User: Which surface of this bacterial sulphotransferase Stf0 domain-containing protein does my 89-residue minibinder cover?

Target: MDAPDTKVGVGTKYVVFTTNRSGSTWMMSTLSRIPGVTAQGELFLPRPRARARRWDSDFARPRFIEVCQTRRSVRPFAVFAYLNDLYRTPGTVGFKLMYAQLGRYPEILAYLIRHRVRVVHLVRRNHLDVLISYAVKAKLGQAHLLAGESAPRELCVELDTDGLISRLEWLQRKQDLARALLKWSRLPHLEVAYEDLLADHSHFCAVFQFLSLDVDGKHLPDSTLVKIRQGGHRDVIQNYEQVRQTLAGSRFAGLLQ

Starting binder: MYEKILRLLRKFFRKFRAADASEAERRYNERRIRAIARKMDRLRRRSGDSSSEDALSVLEAFDSSSSSLSILSAFYLMFLLDDLDDDDF

Predicted structure:
Amino acid sequence: MDAPDTKVGVGTKYVVFTTNRSGSTWMMSTLSRIPGVTAQGELFLPRPRARARRWDSDFARPRFIEVCQTRRSVRPFAVFAYLNDLYRTPGTVGFKLMYAQLGRYPEILAYLIRHRVRVVHLVRRNHLDVLISYAVKAKLGQAHLLAGESAPRELCVELDTDGLISRLEWLQRKQDLARALLKWSRLPHLEVAYEDLLADHSHFCAVFQFLSLDVDGKHLPDSTLVKIRQGGHRDVIQNYEQVRQTLAGSRFAGLLQ
Amino acid sequence: MYEKILRLLRKFFRKFRAADASEAERRYNERRIRAIARKMDRLRRRSGDSSSEDALSVLEAFDSSSSSLSILSAFYLMFLLDDLDDDDF
């Protein structure tokens, strides 16, 4: 009986380049289930992990700041050594790189370019949904403290309209700047929208092909979820009419569903 | 030093503001810029905080640069000034 039925990927280096509330946990979790794929979290968060998460260290690589603090290494070479150590891992290896982390450690970009690291650029096109997600997260934190557990299924949130257009503009500018950076750098990159992944999980196949993974369809999330609920903002935003009026006439009016 | 930081931030944000901002939006942006300036000034006074010194250095380079802001400098500033944080793993 021949042995080579299992696909072990030739070492592909990648990052998932993204920002908060864009589905990055789902992306990393999906990739981590593929044999031969290492999918690390935010290795360049500029603060150490909470000490209460000891079991995380069994499978999670220490963050750069944790290594740098204990070894008296100096940037940029400390960053390069850290990434070299990460990418010695066999198979397809990558981590979640937030825009802010690349901003704080710009030498990462030099490393990505020199080593031709493949960039999965994960975006969330609807910036209003990003703001809703933050409001939901804040409300869930408060509900957990008061109720002790309760997973509210029908969360309604109030969106702060103070500077709403400016906050949406800032999200758009960050995303456009990330695109411009990838174009300028000539890094191999694939842009993937969270909304597309939600609407049709087969969009993950483009990511798998981009990472040279021969796993077509085998590791997709539940394939029965092919539609996104439409017109749901009235059901989620408590001050829907105030938000609608605030956005009226702006370039962001169409984000409201 | 606060006033220097404030002047540099106003110049930077002018390049990235919406062209048709209402008065309410302009007041919001000024409050945000002042809050960032206060935080940078406070962190700079704390010995050993390199992130606020890095941001100030890039702002100074941006102020003195030609019309072409490098994509790297703009990226660095925009995300260093953002204090959103999400630990998903």

Advisor: A mostly helical one. Binder helix 4 lies across a largely hydrophobic patch including the target's Tyr99, Leu177, Leu181 and Trp184. Helix 1 meets target Trp170 and Arg173, while helix 2 covers a polar edge around target Asp162 and Ser166. All structures and binding effects here are computed, not measured.

User: What do the binder substitutions F12L and L72Q do together?

Advisor: Phe12 in helix 1 grazes target Trp170, and Leu72 in helix 4 rests against target Trp184. The variant ranks worse than the starting design, our baseline. The binder shifts, Leu12 has no lasting contact, and Gln72 only brushes target Pro106. A polar amide may suit this greasy patch poorly, though either substitution could be responsible.

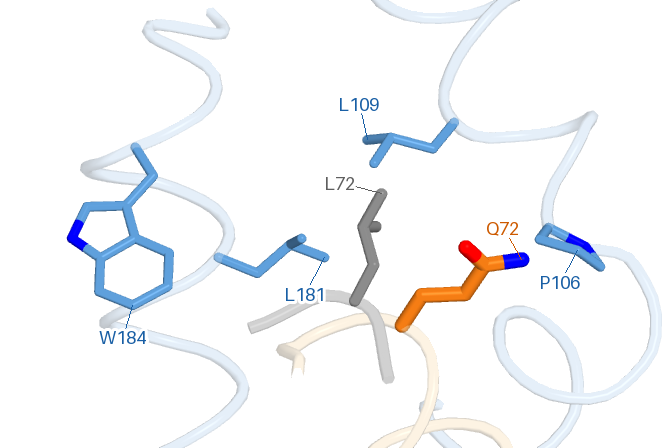
L72Q near target Pro106 and Trp184, with the old side chain gray, the new one orange and target residues blue. The close-ups each come from a single predicted structure, whose polar contacts are dashed; the discussion ignores those that don't recur across predictions.

User: And F13L with E25T?

Advisor: Phe13 in helix 1 lies against target Trp170. Glu25 in helix 2 touches target Gly163 and Ile165 and hydrogen-bonds to Ser166's backbone and side chain. Predicted binding is far weaker. In a shifted pose, Leu13 still meets Trp170, but Thr25 makes neither hydrogen bond, and binder Tyr28 loses some packing. Threonine may be too short, although its effect is not isolated.

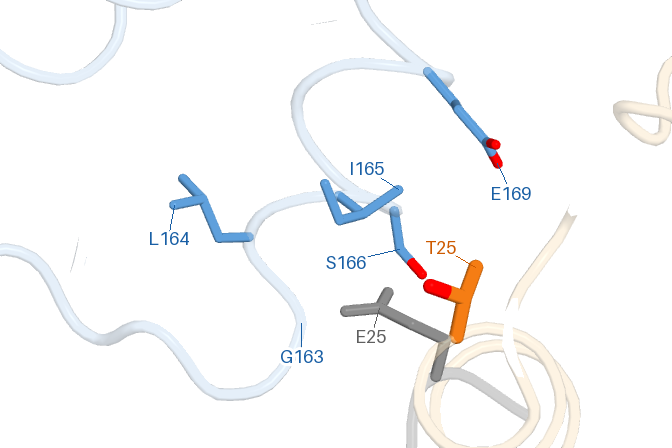
E25T beside target Ile165, Ser166 and Glu169.

User: What about E25N with L84V?

Advisor: Glu25 bonds to target Ser166, while Leu84 in helix 4 has no regular partner. This is a far poorer predicted binder. Asn25 keeps the Ser166 bonds but loses the packing against target Gly163 and Ile165, Val84 skims target Leu45, and the binder moves. Both paired variants suggest that glutamate's reach or charge matters.

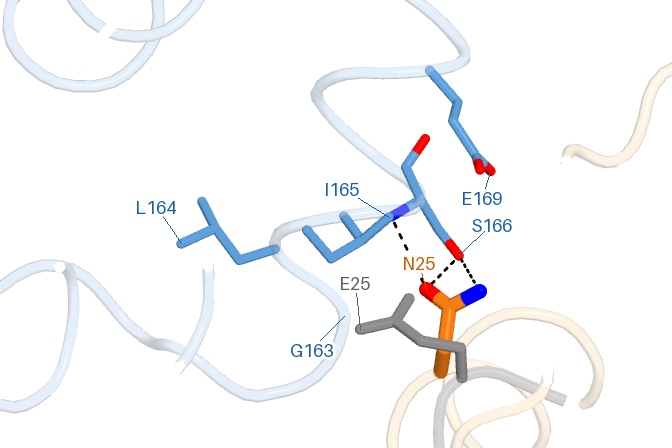
E25N beside target Gly163, Ile165 and Ser166.

User: How does R32E fare?

Advisor: Arg32 in helix 2 lightly touches target Trp170. The predicted effect is negative. Glu32 holds no contact, and the pose changes, separating binder Leu72 from target Trp184. An aromatic face probably suits arginine's cation better than a carboxylate.

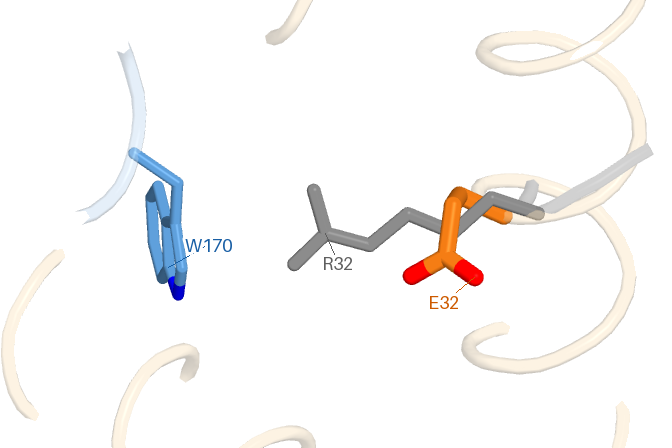
R32E near target Trp170.

User: And R31T plus F89M?

Advisor: Arg31 in helix 2 forms a salt bridge with target Asp162, while the binder's terminal Phe89 has no stable contact. The variant ranks far worse. Neither new residue engages the target, so the lost charge pair is the likeliest cause, though F89M may contribute.

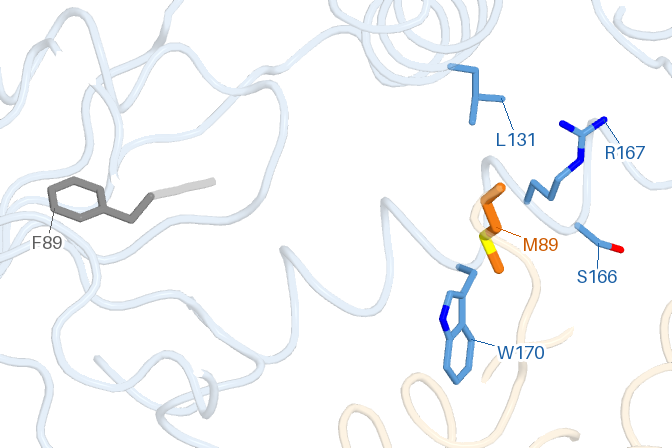
F89M, with the old binder overlaid on the new pose, near target Leu131, Arg167 and Trp170.

User: What does E53A do?

Advisor: Glu53 in helix 3 has no consistent target partner. Predicted binding is about the same, and the baseline stays. Ala53 has no partner either, which may explain the tolerance, even though binder Leu72 loses contact with target Trp184.

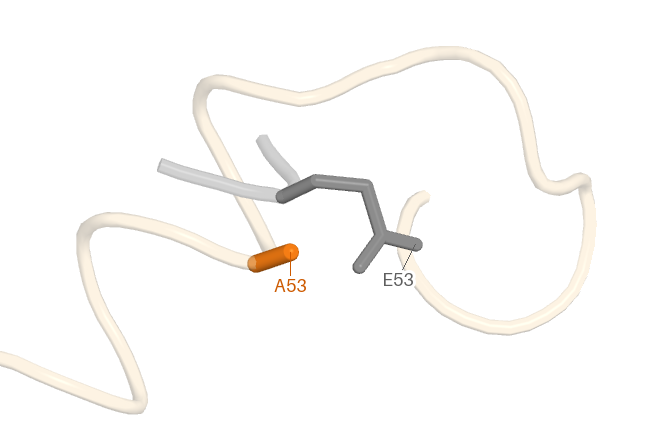
E53A, with no target residue close enough to draw.

User: What about F79M?

Advisor: Phe79 in helix 4 sits against target Tyr99, Ala100 and Lys174. The variant is predicted to bind better and becomes the baseline. Met79 keeps those neighbors and adds target Gly103, while binder Asp82 gains packing against target Trp170. A slimmer side chain may fit here more easily than a rigid ring.

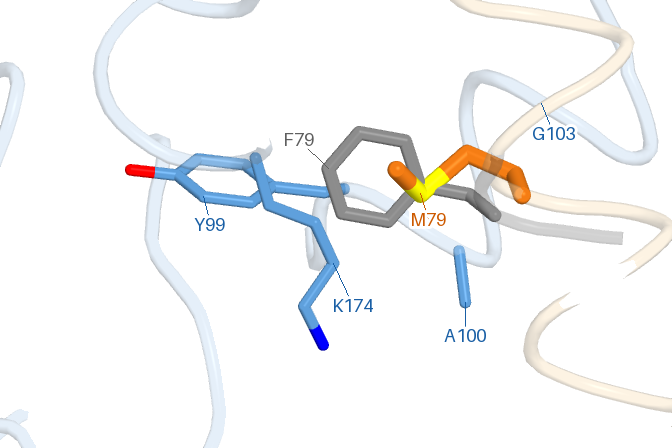
F79M among target Tyr99, Ala100, Gly103 and Lys174.

User: With Met79 in place, what does Y28Q do?

Advisor: Tyr28 in helix 2 spreads over target Asp162, Gly163, Ser166 and Arg167. The predicted effect is strongly negative. Gln28 touches Gly163 and hydrogen-bonds to the backbone of target Ile165 and Ser166, but binder Glu25 loses contacts and lies near the like-charged target Glu169. The broad ring may keep this helix properly seated.

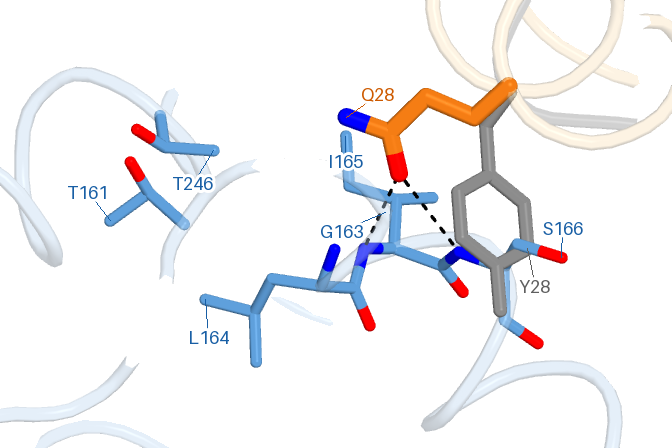
Y28Q, with the old binder overlaid on the new pose, beside target Gly163, Ile165 and Ser166.

User: And M79V?

Advisor: Met79 touches target Tyr99, Ala100, Gly103 and Lys174. The variant ranks about level, so methionine stays. Val79 reaches only Tyr99 and Ala100, suggesting that methionine's advantage over phenylalanine comes more from shedding the ring than from reaching Gly103.

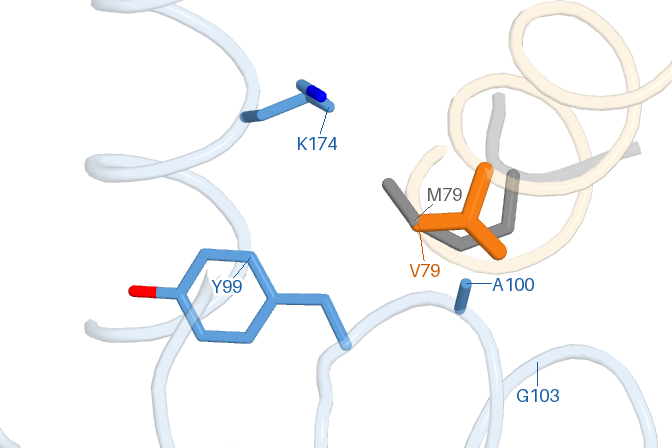
M79V among target Tyr99, Ala100, Gly103 and Lys174.

User: How about F16W?

Advisor: In this baseline, Phe16 of helix 1 leans on target Trp170 and Arg173. The predicted effect is roughly neutral, and Phe16 stays. Trp16 lies against Arg173 and hydrogen-bonds to it through its own backbone, but leaves Trp170. Either ring seems an adequate partner for the arginine.

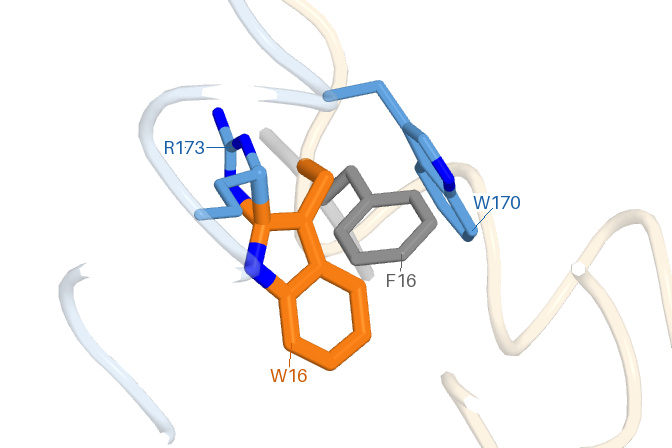
F16W beside target Trp170 and Arg173.

User: And F16E with R32Y?

Advisor: Phe16 contacts target Trp170 and Arg173, and binder Arg32 now rests on Trp170 too. The pair is predicted to bind far worse. Glu16 forms a salt bridge with Arg173, but Tyr32 only grazes Trp170, and binder Asp82 loses its packing there. Uncovering that tryptophan may outweigh the new charge pair, though neither substitution can be blamed alone.

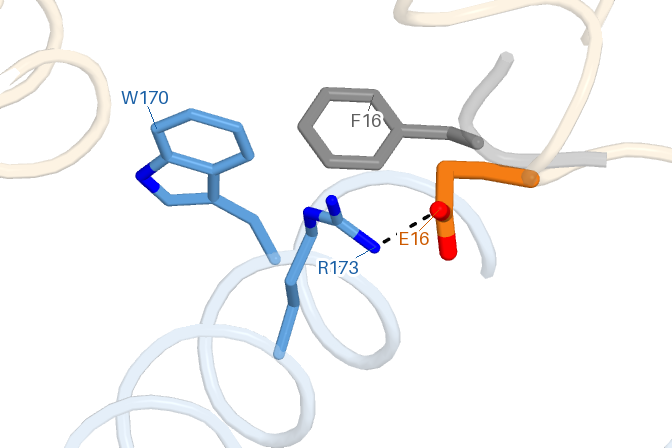
F16E beside target Trp170 and Arg173.

User: What does A18P do?

Advisor: Ala18, in a binder loop, makes no lasting contact. The ranking is essentially unchanged, so the baseline stands. Pro18 meets target Glu169, a contact that apparently adds little.

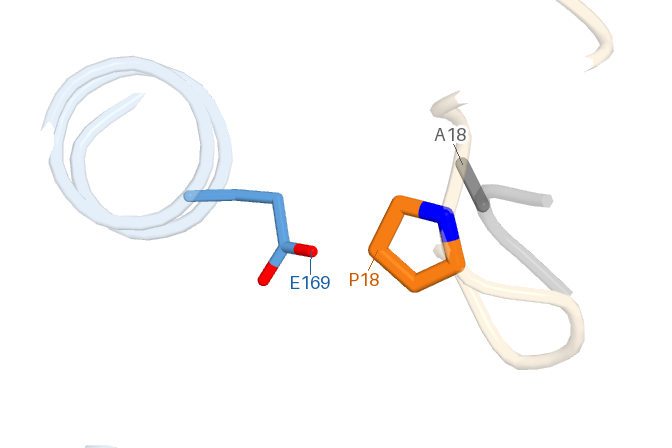
A18P near target Glu169.

User: What about R31H?

Advisor: Arg31 pairs with target Asp162. Predicted binding is weaker. His31, shorter and mostly uncharged, has no steady partner. This single substitution supports the inference that the salt bridge matters.

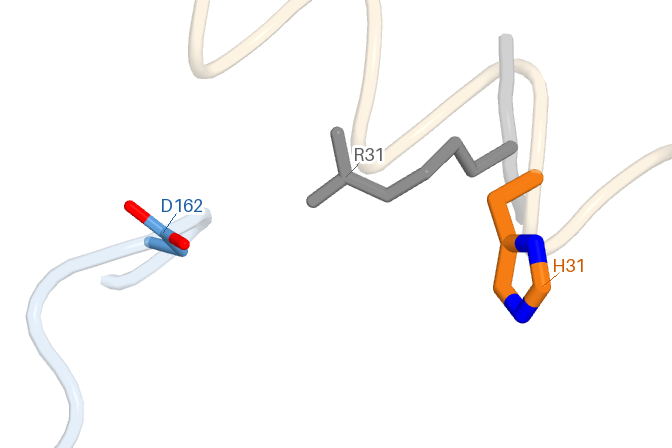
R31H near target Asp162.

User: And D87W?

Advisor: Asp87, in the binder's tail, has no persistent target contact. The variant ranks about the same and is not kept. Trp87 also finds no partner, so its bulk presumably goes unused.

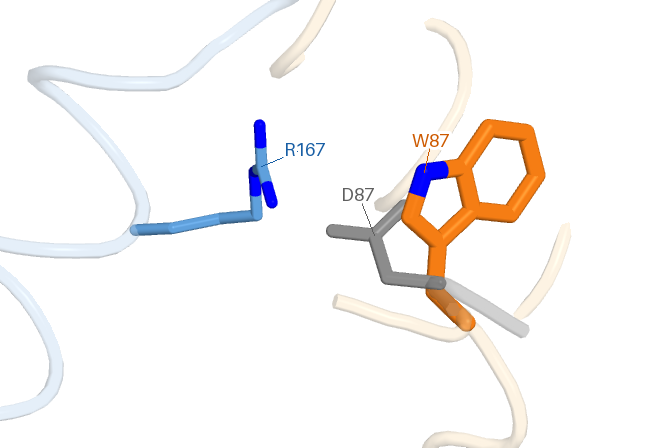
D87W near target Arg167.

User: What about I71P with Y76R?

Advisor: Both lie in helix 4, with Ile71 against target Ala180, Leu181 and Trp184, and Tyr76 against target Gly103 and Pro106. This is a better predicted binder and becomes the baseline. Pro71 keeps only Trp184, but neighboring binder Leu72 gains target Leu109 and Leu181. Arg76 retains tyrosine's partners and adds a hydrogen bond to Gly103's backbone. That bond or the snugger leucine could explain the gain, but the substitutions' contributions cannot be separated.

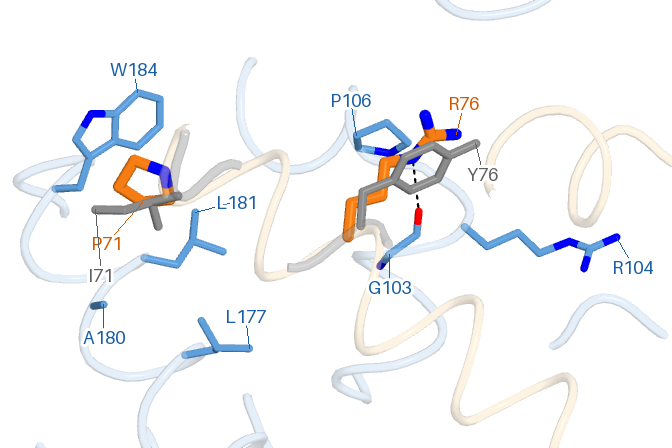
I71P and Y76R near target Gly103, Pro106, Leu181 and Trp184.

User: Which design ranks best overall?

Advisor: The one carrying F79M, I71P and Y76R, which is predicted to bind far better than the start and has a confidently modelled interface.

Final binder: MYEKILRLLRKFFRKFRAADASEAERRYNERRIRAIARKMDRLRRRSGDSSSEDALSVLEAFDSSSSSLSPLSAFRLMMLLDDLDDDDF

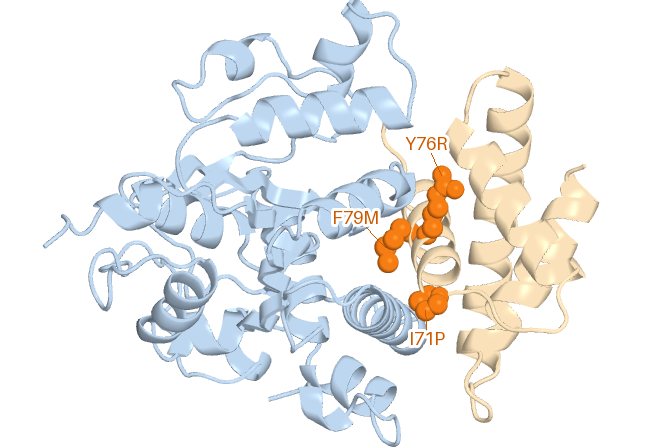
The final complex, with the target pale blue, the binder pale orange and the I71P, Y76R and F79M side chains as orange spheres.

User: What does this target want from a binder?

Advisor: At the polar edge, the predictions favor binder Glu25 bonding to target Ser166, a broad ring at binder position 28, and binder Arg31 pairing with target Asp162. In the middle, they favor covering target Trp170 and Arg173, with an aromatic residue at binder position 16 and arginine at 32.

Along helix 4, binder Leu72, Phe75 and Met78 supply hydrophobic packing, and binder Asp82 pairs with target Lys174, although only contacts support those last three. The predictions prefer methionine or valine to phenylalanine at binder position 79, and favor Pro71 together with Arg76.

They argue against shortening the binder side chains at 25, 28 and 31 or reversing the charge at 32. Less certainly, they also disfavor polar replacements for binder Phe16 and Leu72.